# Reading a nanobody interface on a molybdopterin synthase sulfur carrier subunit

The surface this nanobody covers is a patch of β-strands, a neighbouring loop and the start of the C-terminal tail, with a mix of aromatic, aliphatic and charged side chains. It belongs to the target, a molybdopterin synthase sulfur carrier subunit from an unclassified Chloroflexota bacterium. None of these binders has been made or assayed, so all structures and outcomes are computed.

Target sequence: MSRVNVRLHGVFSDFAGGARSTTVDASTVGAAIDALARRFPSLRERLRDEHGRLREHIGVFARGEEIQHAGGESQAVADGDTVHIVPAMSGGG

Starting nanobody: QVQLVESGGGLVQAGGSLRLSCGASGTTFILIYMGWYRQASGKQRELVASIFIDGFTYYADSVKGRFTISRDNAKNTVYLQMNSLKPEDTAVYYCKALALLRSGAYNYWGQGTQVTVSS

Modelled complex:
């Protein structure tokens, strides 16, 4: 278990009582997301679909990169790491 | 179409400094993430530093304290100030940017700029 910071971008902070950052204990990025959803239940369905998969238009970053270009949700986290949760923006055109 | 153009690379003596710039053109949407990667000959491309639109930064351990990333959101431009350069910093440096829209995630890469640090 590692102590991980989770930074909530944009609208996601609204579903965490206005918190832009919080800490959770987790061993992987996916576990950090699940710990976040247990603390703030309003985030659960906004982050994962009914099959438990991360929603497609959400960005998740760890150690400076999108997790899809690294180990995905199974990627290990270390003490002091920050996991970023980013919503999709409304597009132009 | 979106293009990223790097500049500022070159040859420099160990202990010297360089400043890289990367400007994005051809876009009307927000680049929520910009960063610098590097690839040395015979090695895998590695993340050097990244910065979110709100100013949150990340640095690889090998460059902490020597490199500084910054961005100008009005110009969609990211900078990398490289101080105390070492021969192991020799690589092609690539700019990366991400737009995350409801239509999908759009990743953009520059063509790269060579940085060579002589001993």
């Amino acid at each position: 278990m590692s102590r991980v910071n989770v930074r909530l971008h944009g609208v996601f902070s609204d579903f965490a009582g206005g918190a832009r950052s919080t800490t959770v204990d987790a061993s992987t990025v996916g576990a950090a997301i699940d710990a976040l959803a247990r603390r703030f239940p309003s985030l659960r369905e906004r982050l994962r679909d009914e099959h438990g998969r991360l929603r497609e238009h959400i960005g998740v970053f760890a150690r400076g990169e999108e997790i899809q270009h690294a180990g995905g949700e199974s990627q290990a986290v270390a003490d002091g790491d920050t996991v970023h949760i980013v919503p999709a923006m409304s597009g132009g055109g | 179409q979106v293009q990223l153009v790097e500049s500022g690379g070159g040859l420099v003596q160990a202990g010297g400094s360089l400043r890289l710039s990367c400007g994005a053109s051809g876009t009307t949407f927000i680049l929520i993430y910009m960063g610098w990667y590097r690839q040395a000959s015979g090695k895998q491309r590695e993340l050097v530093a990244s910065i979110f639109i709100d100013g949150f930064t990340y640095y690889a351990d090998s460059v902490k304290g020597r490199f500084t990333i910054s961005r100008d959101n009005a110009k969609n431009t990211v900078y990398l100030q490289m101080n105390s350069l070492k021969p192991e910093d020799t690589a092609v440096y690539y700019c990366k940017a991400l737009a995350l829209l409801r239509s999908g995630a759009y990743n953009y890469w520059g063509q790269g700029t060579q940085v060579t640090v002589s001993s």

Numbering is sequential along each chain and follows no antibody scheme. Target residues are always marked as such; all others are the binder's. The strands carry target R7, H9, F61, T82, H84 and V86, the loop carries target R63 to E66, and the tail begins at target P87.

Each mutant is built from the reference, the best design so far, and compared with it. The starting nanobody is the first reference.

## L98→S

L98, in CDR3, rests against target F61. What happens with a small polar serine there?

The modelled interaction gets weaker. S98 makes no lasting contact, probably because serine is too short and polar to cover the aromatic ring.

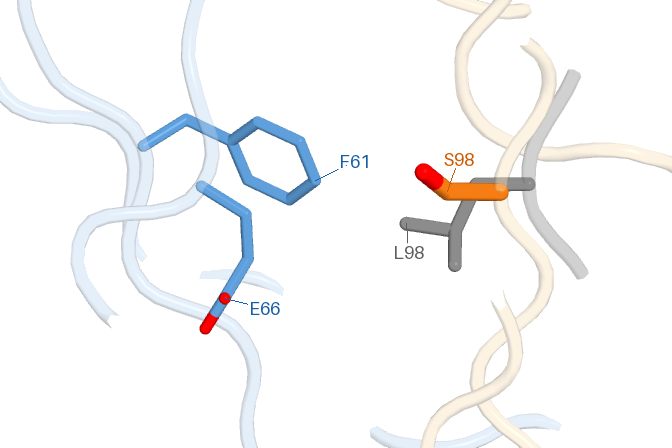
L98→S near target F61 and E66, with the old side chain gray, the new one orange and target residues blue. Each close-up shows one of several predicted models, with close polar atoms joined by dashes; the description keeps to bonds found in a majority of the models.

## F56→N, A105→S and N107→T

F56, in CDR2, lies across target R7, T82 and H84. In CDR3, A105 has no regular partner and N107 grazes target E66 and H69. How do these three substitutions fare?

The prediction is about level, so the reference stays. N56 still meets target R7 and hydrogen-bonds to target H84, S105 brushes target E66, and T107 is free. A polar bond may make up for the lost ring.

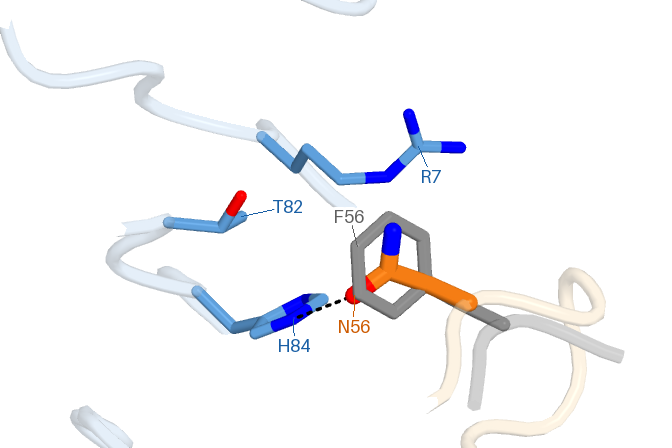
F56→N beside target R7, T82 and H84.

## F52→L, L100→F and G104→T

F52, in CDR2, sits against target H9, F61 and H84. L100, in CDR3, touches target V86 and A88 and bonds backbone to backbone with target M89, while G104 is unengaged. What does reshaping these positions do?

Expected affinity hardly moves, and the reference is unchanged. L52 keeps target F61 and H84, F100 keeps only target A88, and T104 finds no partner. F56 leaves target T82, but a new hydrogen bond from N107 to target H69 may offset the losses.

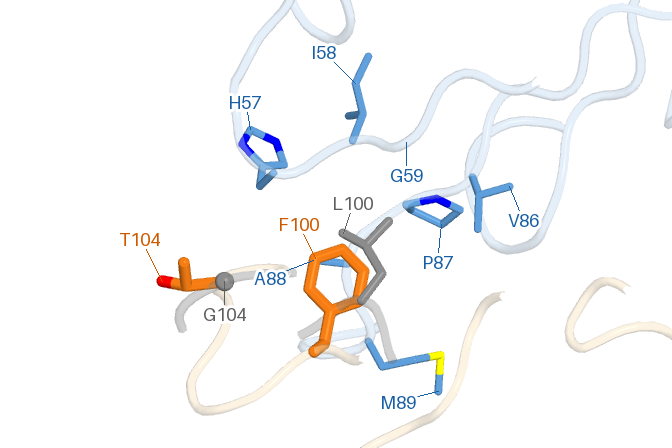
L100→F and G104→T, with target H57 to G59 and V86 to M89.

## I32→Y, Y33→E and Y58→S

In CDR1, I32 touches target V86, and Y33 lies against target F61 and G64, hydrogen-bonding to the glycine's backbone. Y58, in CDR2, covers target R63 and G64. What follows from changing all three?

This mutant comes out far behind in the prediction, with no reliable binding position. Losing two tyrosines around the target loop is a plausible cause, though the substitutions cannot be separated here.

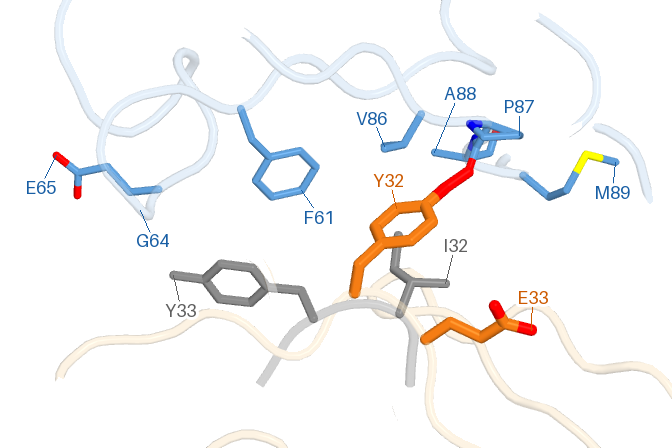
I32→Y and Y33→E, with target F61, G64, E65 and V86 to M89.

## F52→S, Y58→E and L101→Y

F52 and Y58 cover the target's strands and loop respectively, while L101 only skims target H57, A88 and M89. How does the interface respond to this trio?

The modelled interaction gets much weaker, and the nanobody cannot be placed with confidence. Two aromatic contacts give way to polar groups, which probably matters more than the change at the peripheral L101.

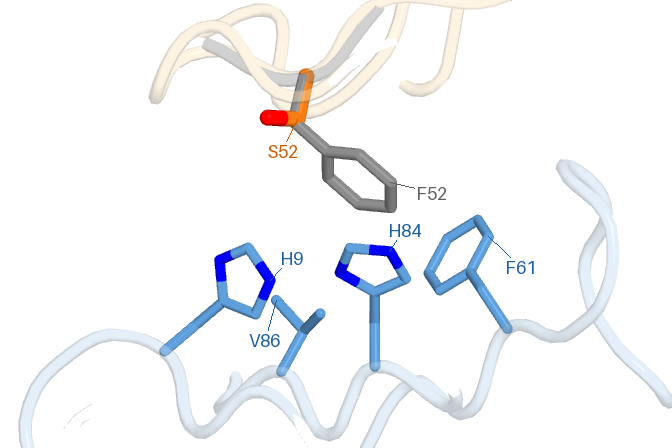
F52→S laid onto the reference pose, with target H9, F61, H84 and V86.

## F56→Y

F56 contacts target R7, T82 and H84. Does adding a hydroxyl to its ring make a difference?

The substitution is expected to leave affinity about the same and is not adopted. Y56 keeps those neighbours and hydrogen-bonds to target T82. The new bond may only repay the cost of taking the hydroxyl out of water.

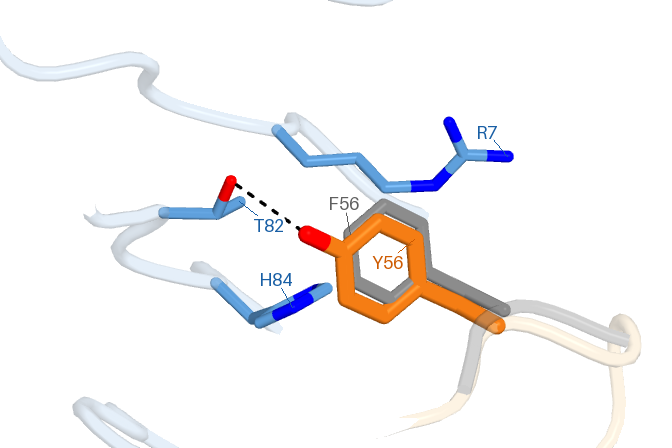
F56→Y beside target R7, T82 and H84.

## S50→R, L98→A and L100→I

S50, in CDR2, hydrogen-bonds to the backbone of target G64. L98 meets target F61, and L100 lies along target V86, A88 and M89. What do these substitutions do together?

They are expected to hurt greatly, and no dependable complex emerges. Arginine may crowd the target loop, while alanine, like serine before it, is probably too short to reach target F61.

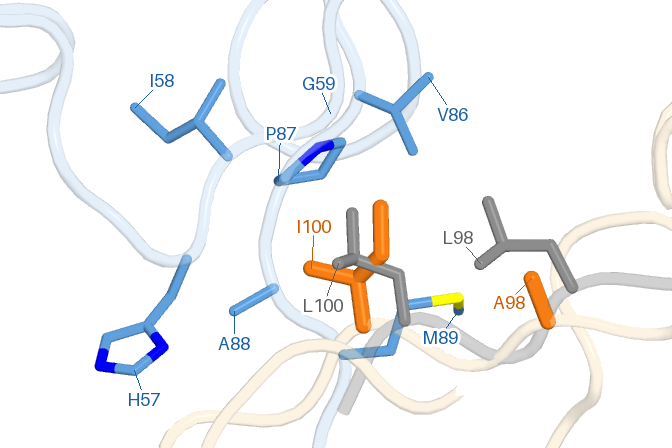
L100→I and L98→A, with target H57 to G59 and V86 to M89.

## F52→L, Y58→R and R102→S

F52 touches target H9, F61 and H84, Y58 touches target R63 and G64, and R102 grazes target H57, A88 and M89. Where does this combination land?

It falls behind in the prediction, and the nanobody binds in a different pose. R58 forms a salt bridge with target E65, L52 meets target F61 and G64, and S102 is free. Since L52 was tolerated in an earlier mutant, losing Y58 is the likelier cause, despite the new salt bridge.

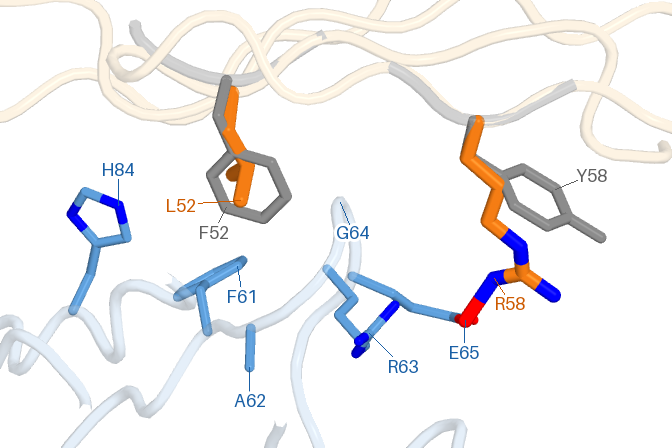
F52→L and Y58→R near target F61 to E65 and H84, with the old binder laid onto the new pose.

## D54→R, Y58→F and L98→M

D54, in CDR2, forms a salt bridge with target R7. Y58 covers target R63 and G64, and L98 meets target F61. What comes of a charge reversal alongside two conservative swaps?

The set is expected to reduce affinity. F58 and M98 keep their partners, but R54 sits near target R7 and R20, so repulsion is the likely problem. The pose shifts, pulling F56 off target T82 and L100 off target V86.

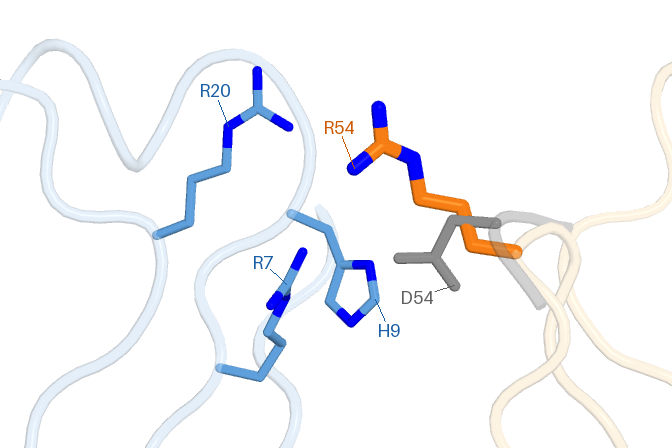
D54→R near target R7, H9 and R20.

## F56→N, L100→R and S103→G

F56 lies over target R7, T82 and H84, L100 runs along target V86, A88 and M89, and S103 has no regular partner. How does this mutant compare?

The modelled interaction gets much stronger, and the mutant becomes the reference. N56 touches target T82 and hydrogen-bonds to target H84, R100 bonds to the backbone of target P87, and G103 brushes target S90. In a shifted pose, A105 makes a backbone hydrogen bond with target A88, and both A105 and L98 rest against target M89. Framework Y37 loses its packing against target E65.

CDR3 seems to fit the tail better. N56 appeared earlier without a gain, which points toward R100 or G103, but neither is tested alone.

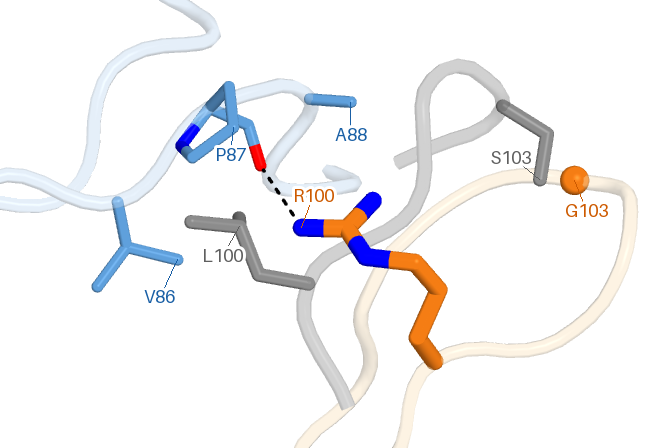
L100→R and S103→G near target V86, P87 and A88, with the old binder laid onto the new pose.

## F52→S

In the new reference, F52 still contacts target H9, F61 and H84. What does serine do here on its own?

This single substitution is expected to hurt severely, leaving no trustworthy pose. Serine presumably leaves a gap among these target rings that phenylalanine, or even leucine, can fill.

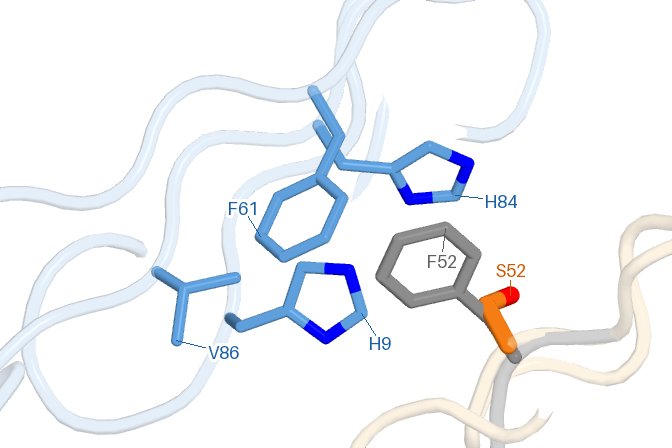
F52→S laid onto the reference pose, with target H9, F61, H84 and V86.

## Y33→E

Y33 lies against target F61 and G64 and bonds to the glycine's backbone. How does glutamate compare?

It comes out far behind in the prediction, and the model settles on no clear complex. Glutamate lacks the flat ring that probably suits target F61, and it brings negative charge toward target E65.

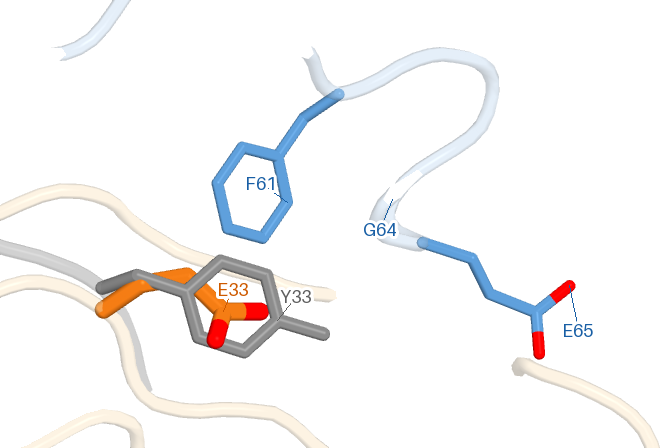
Y33→E beside target F61, G64 and E65.

## N56→D

N56 touches target T82 and hydrogen-bonds to target H84. What is the effect of an acid of the same shape?

The substitution is expected to enhance affinity, and this mutant becomes the reference. D56 keeps the same contacts, while S50 loses its bond to target G64, so the contacts do not explain the gain. Longer-range attraction to target R7 is one possibility.

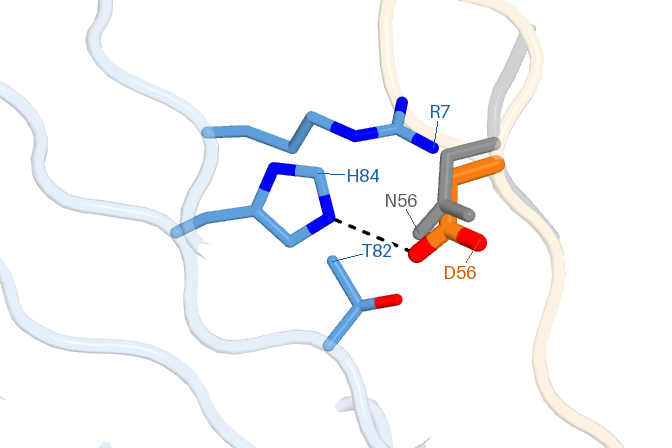
N56→D beside target R7, T82 and H84.

## D54→I, Y58→S and L98→V

D54 pairs with target R7, Y58 covers target R63 and G64, and L98 now touches target F61 and M89. What happens when all three change?

The modelled interaction gets far weaker, in a different pose. I54 meets target H9, S58 makes no lasting contact, and V98 touches target F61 and E66. Losing the salt bridge and the cover over the loop probably both contribute.

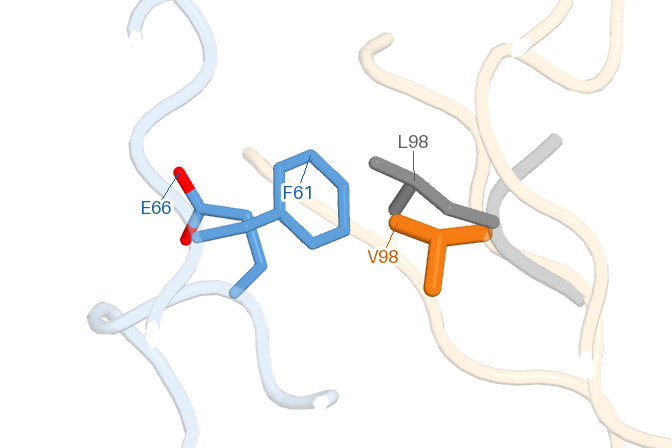
L98→V near target F61 and E66, with the old binder laid onto the new pose.

## Y33→M, F52→Y and A105→S

Y33 and F52 share target F61. A105 rests against target M89 and makes backbone bonds with target A88 and S90. How do these replacements fare?

The mutant comes out behind in the prediction. M33 keeps target F61 but loses target G64, Y52 loses target H9, and S105 bonds to target E66 instead of the tail. As the pose shifts, L98 and R100 also let go of the tail. New CDR2 contacts with target R7, H9 and G64 apparently do not compensate.

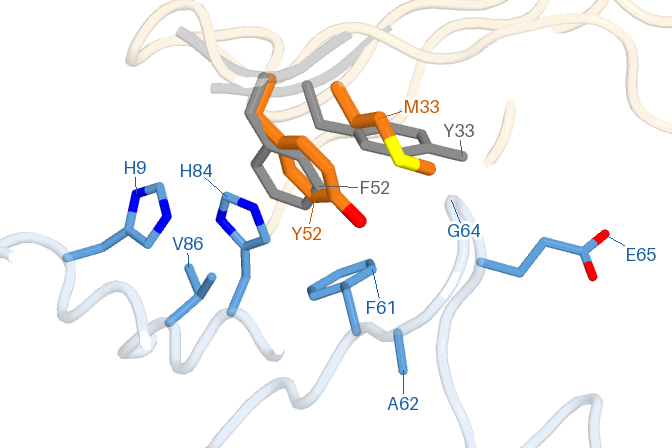
F52→Y and Y33→M, with target H9, F61, G64, E65, H84 and V86.

## Y33→G, S50→F and G104→D

Y33 contacts target F61 and G64, S50 now only brushes target G64, and G104 skims target A88. What does this redistribution of bulk and charge do?

It is expected to reduce affinity sharply, with no convincing pose. Removing Y33 may be enough to explain this, and phenylalanine at 50 may also crowd the target loop.

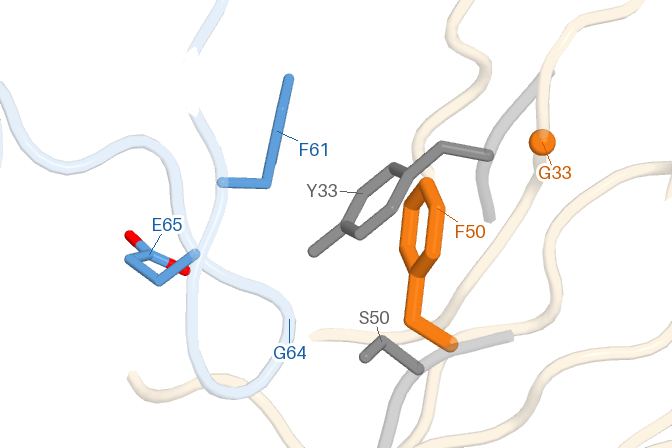
Y33→G and S50→F beside target F61, G64 and E65.

## S50→R, D54→G and Y106→W

S50 sits close to target G64, D54 pairs with target R7, and Y106, in CDR3, lies against target S90. How does the model respond to these substitutions?

The modelled interaction weakens greatly, and the nanobody's position becomes uncertain. The salt bridge is removed and position 50 is again enlarged, either of which could be responsible. The effect of W106 is unresolved.

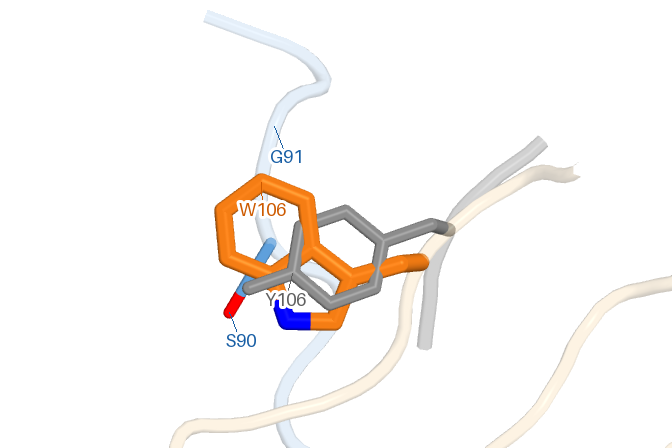
Y106→W beside target S90 and G91.

## F52→Y, D54→F and Y106→L

F52 touches target H9, F61 and H84, D54 pairs with target R7, and Y106 meets target S90. What is the result of this more hydrophobic set?

The prediction puts it far behind. In a shifted pose, F54 lies against target H9 and M89, Y52 loses target H9, and L106 is free. D56 takes over the salt bridge to target R7 but leaves target T82 and H84, probably a poor exchange.

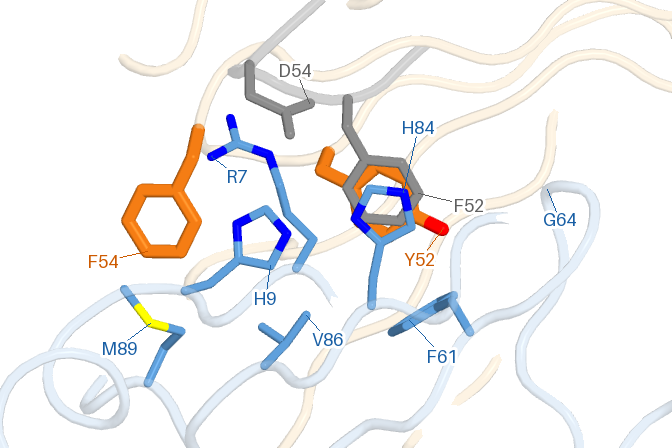
F52→Y and D54→F, with target R7, H9, F61, G64, H84, V86 and M89.

## D54→Y

D54 forms the salt bridge with target R7. What does tyrosine do here with nothing else changed?

It is expected to hurt greatly. Y54 rests against target H9, and the pose shifts. D56 again turns to target R7 at the expense of target T82 and H84, while I32 replaces L98 against target M89. Aspartate at 54 therefore seems to hold CDR2 in register, leaving D56 free for target H84.

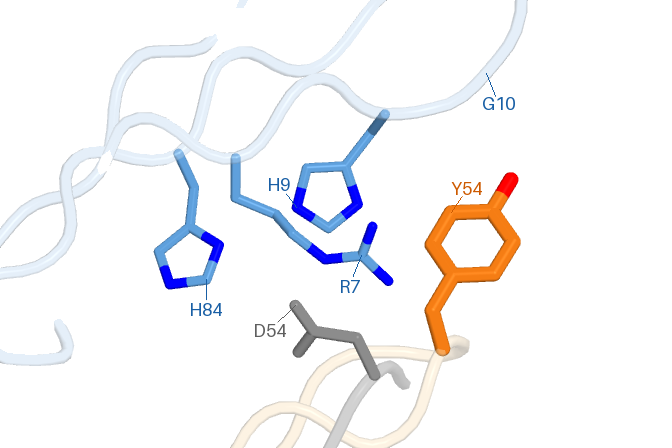
D54→Y near target R7, H9, G10 and H84.

## The resulting design

The best design carries F56→D, L100→R and S103→G relative to the start. It comes out far ahead of that nanobody in the prediction, with a confidently modelled interface.

Final nanobody: QVQLVESGGGLVQAGGSLRLSCGASGTTFILIYMGWYRQASGKQRELVASIFIDGDTYYADSVKGRFTISRDNAKNTVYLQMNSLKPEDTAVYYCKALARLRGGAYNYWGQGTQVTVSS

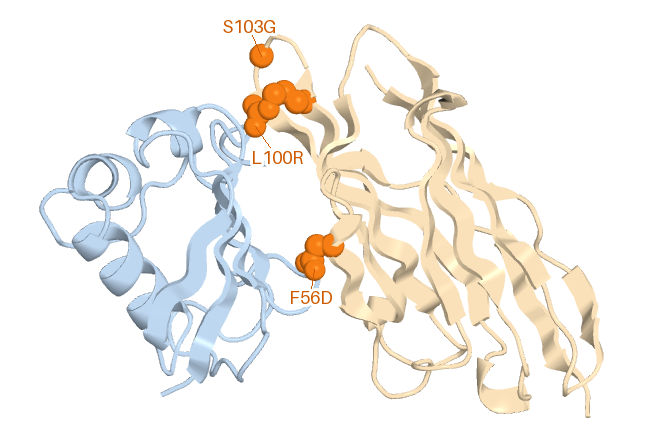
The final complex, with the target pale blue, the binder pale orange and the side chains that differ from the start as orange spheres.

## What this target wants from a binder

The predictions favor large hydrophobic side chains around target F61, supplied by Y33, F52 and L98. Y33 also bonds to the backbone of target G64. Y58 and framework L47 cover the target loop, and Y37 and N107 hydrogen-bond to target E65 and E66.

On the strands, they favor aspartate at 54, paired with target R7. Position 56 is more tolerant, accepting aromatic or polar side chains, though aspartate beside target H84 comes out ahead of asparagine.

Along the tail, the favored CDR3 bonds to the target backbone through R100 and A105, with Y106 against target S90. R100 and G103 are supported only in combination.

The predictions argue against serine at 52 or 98, glutamate at 33, and giving up the acid at 54. Bulky residues at 50 and non-aromatic ones at 58 also look unfavorable, although they appear only alongside other substitutions.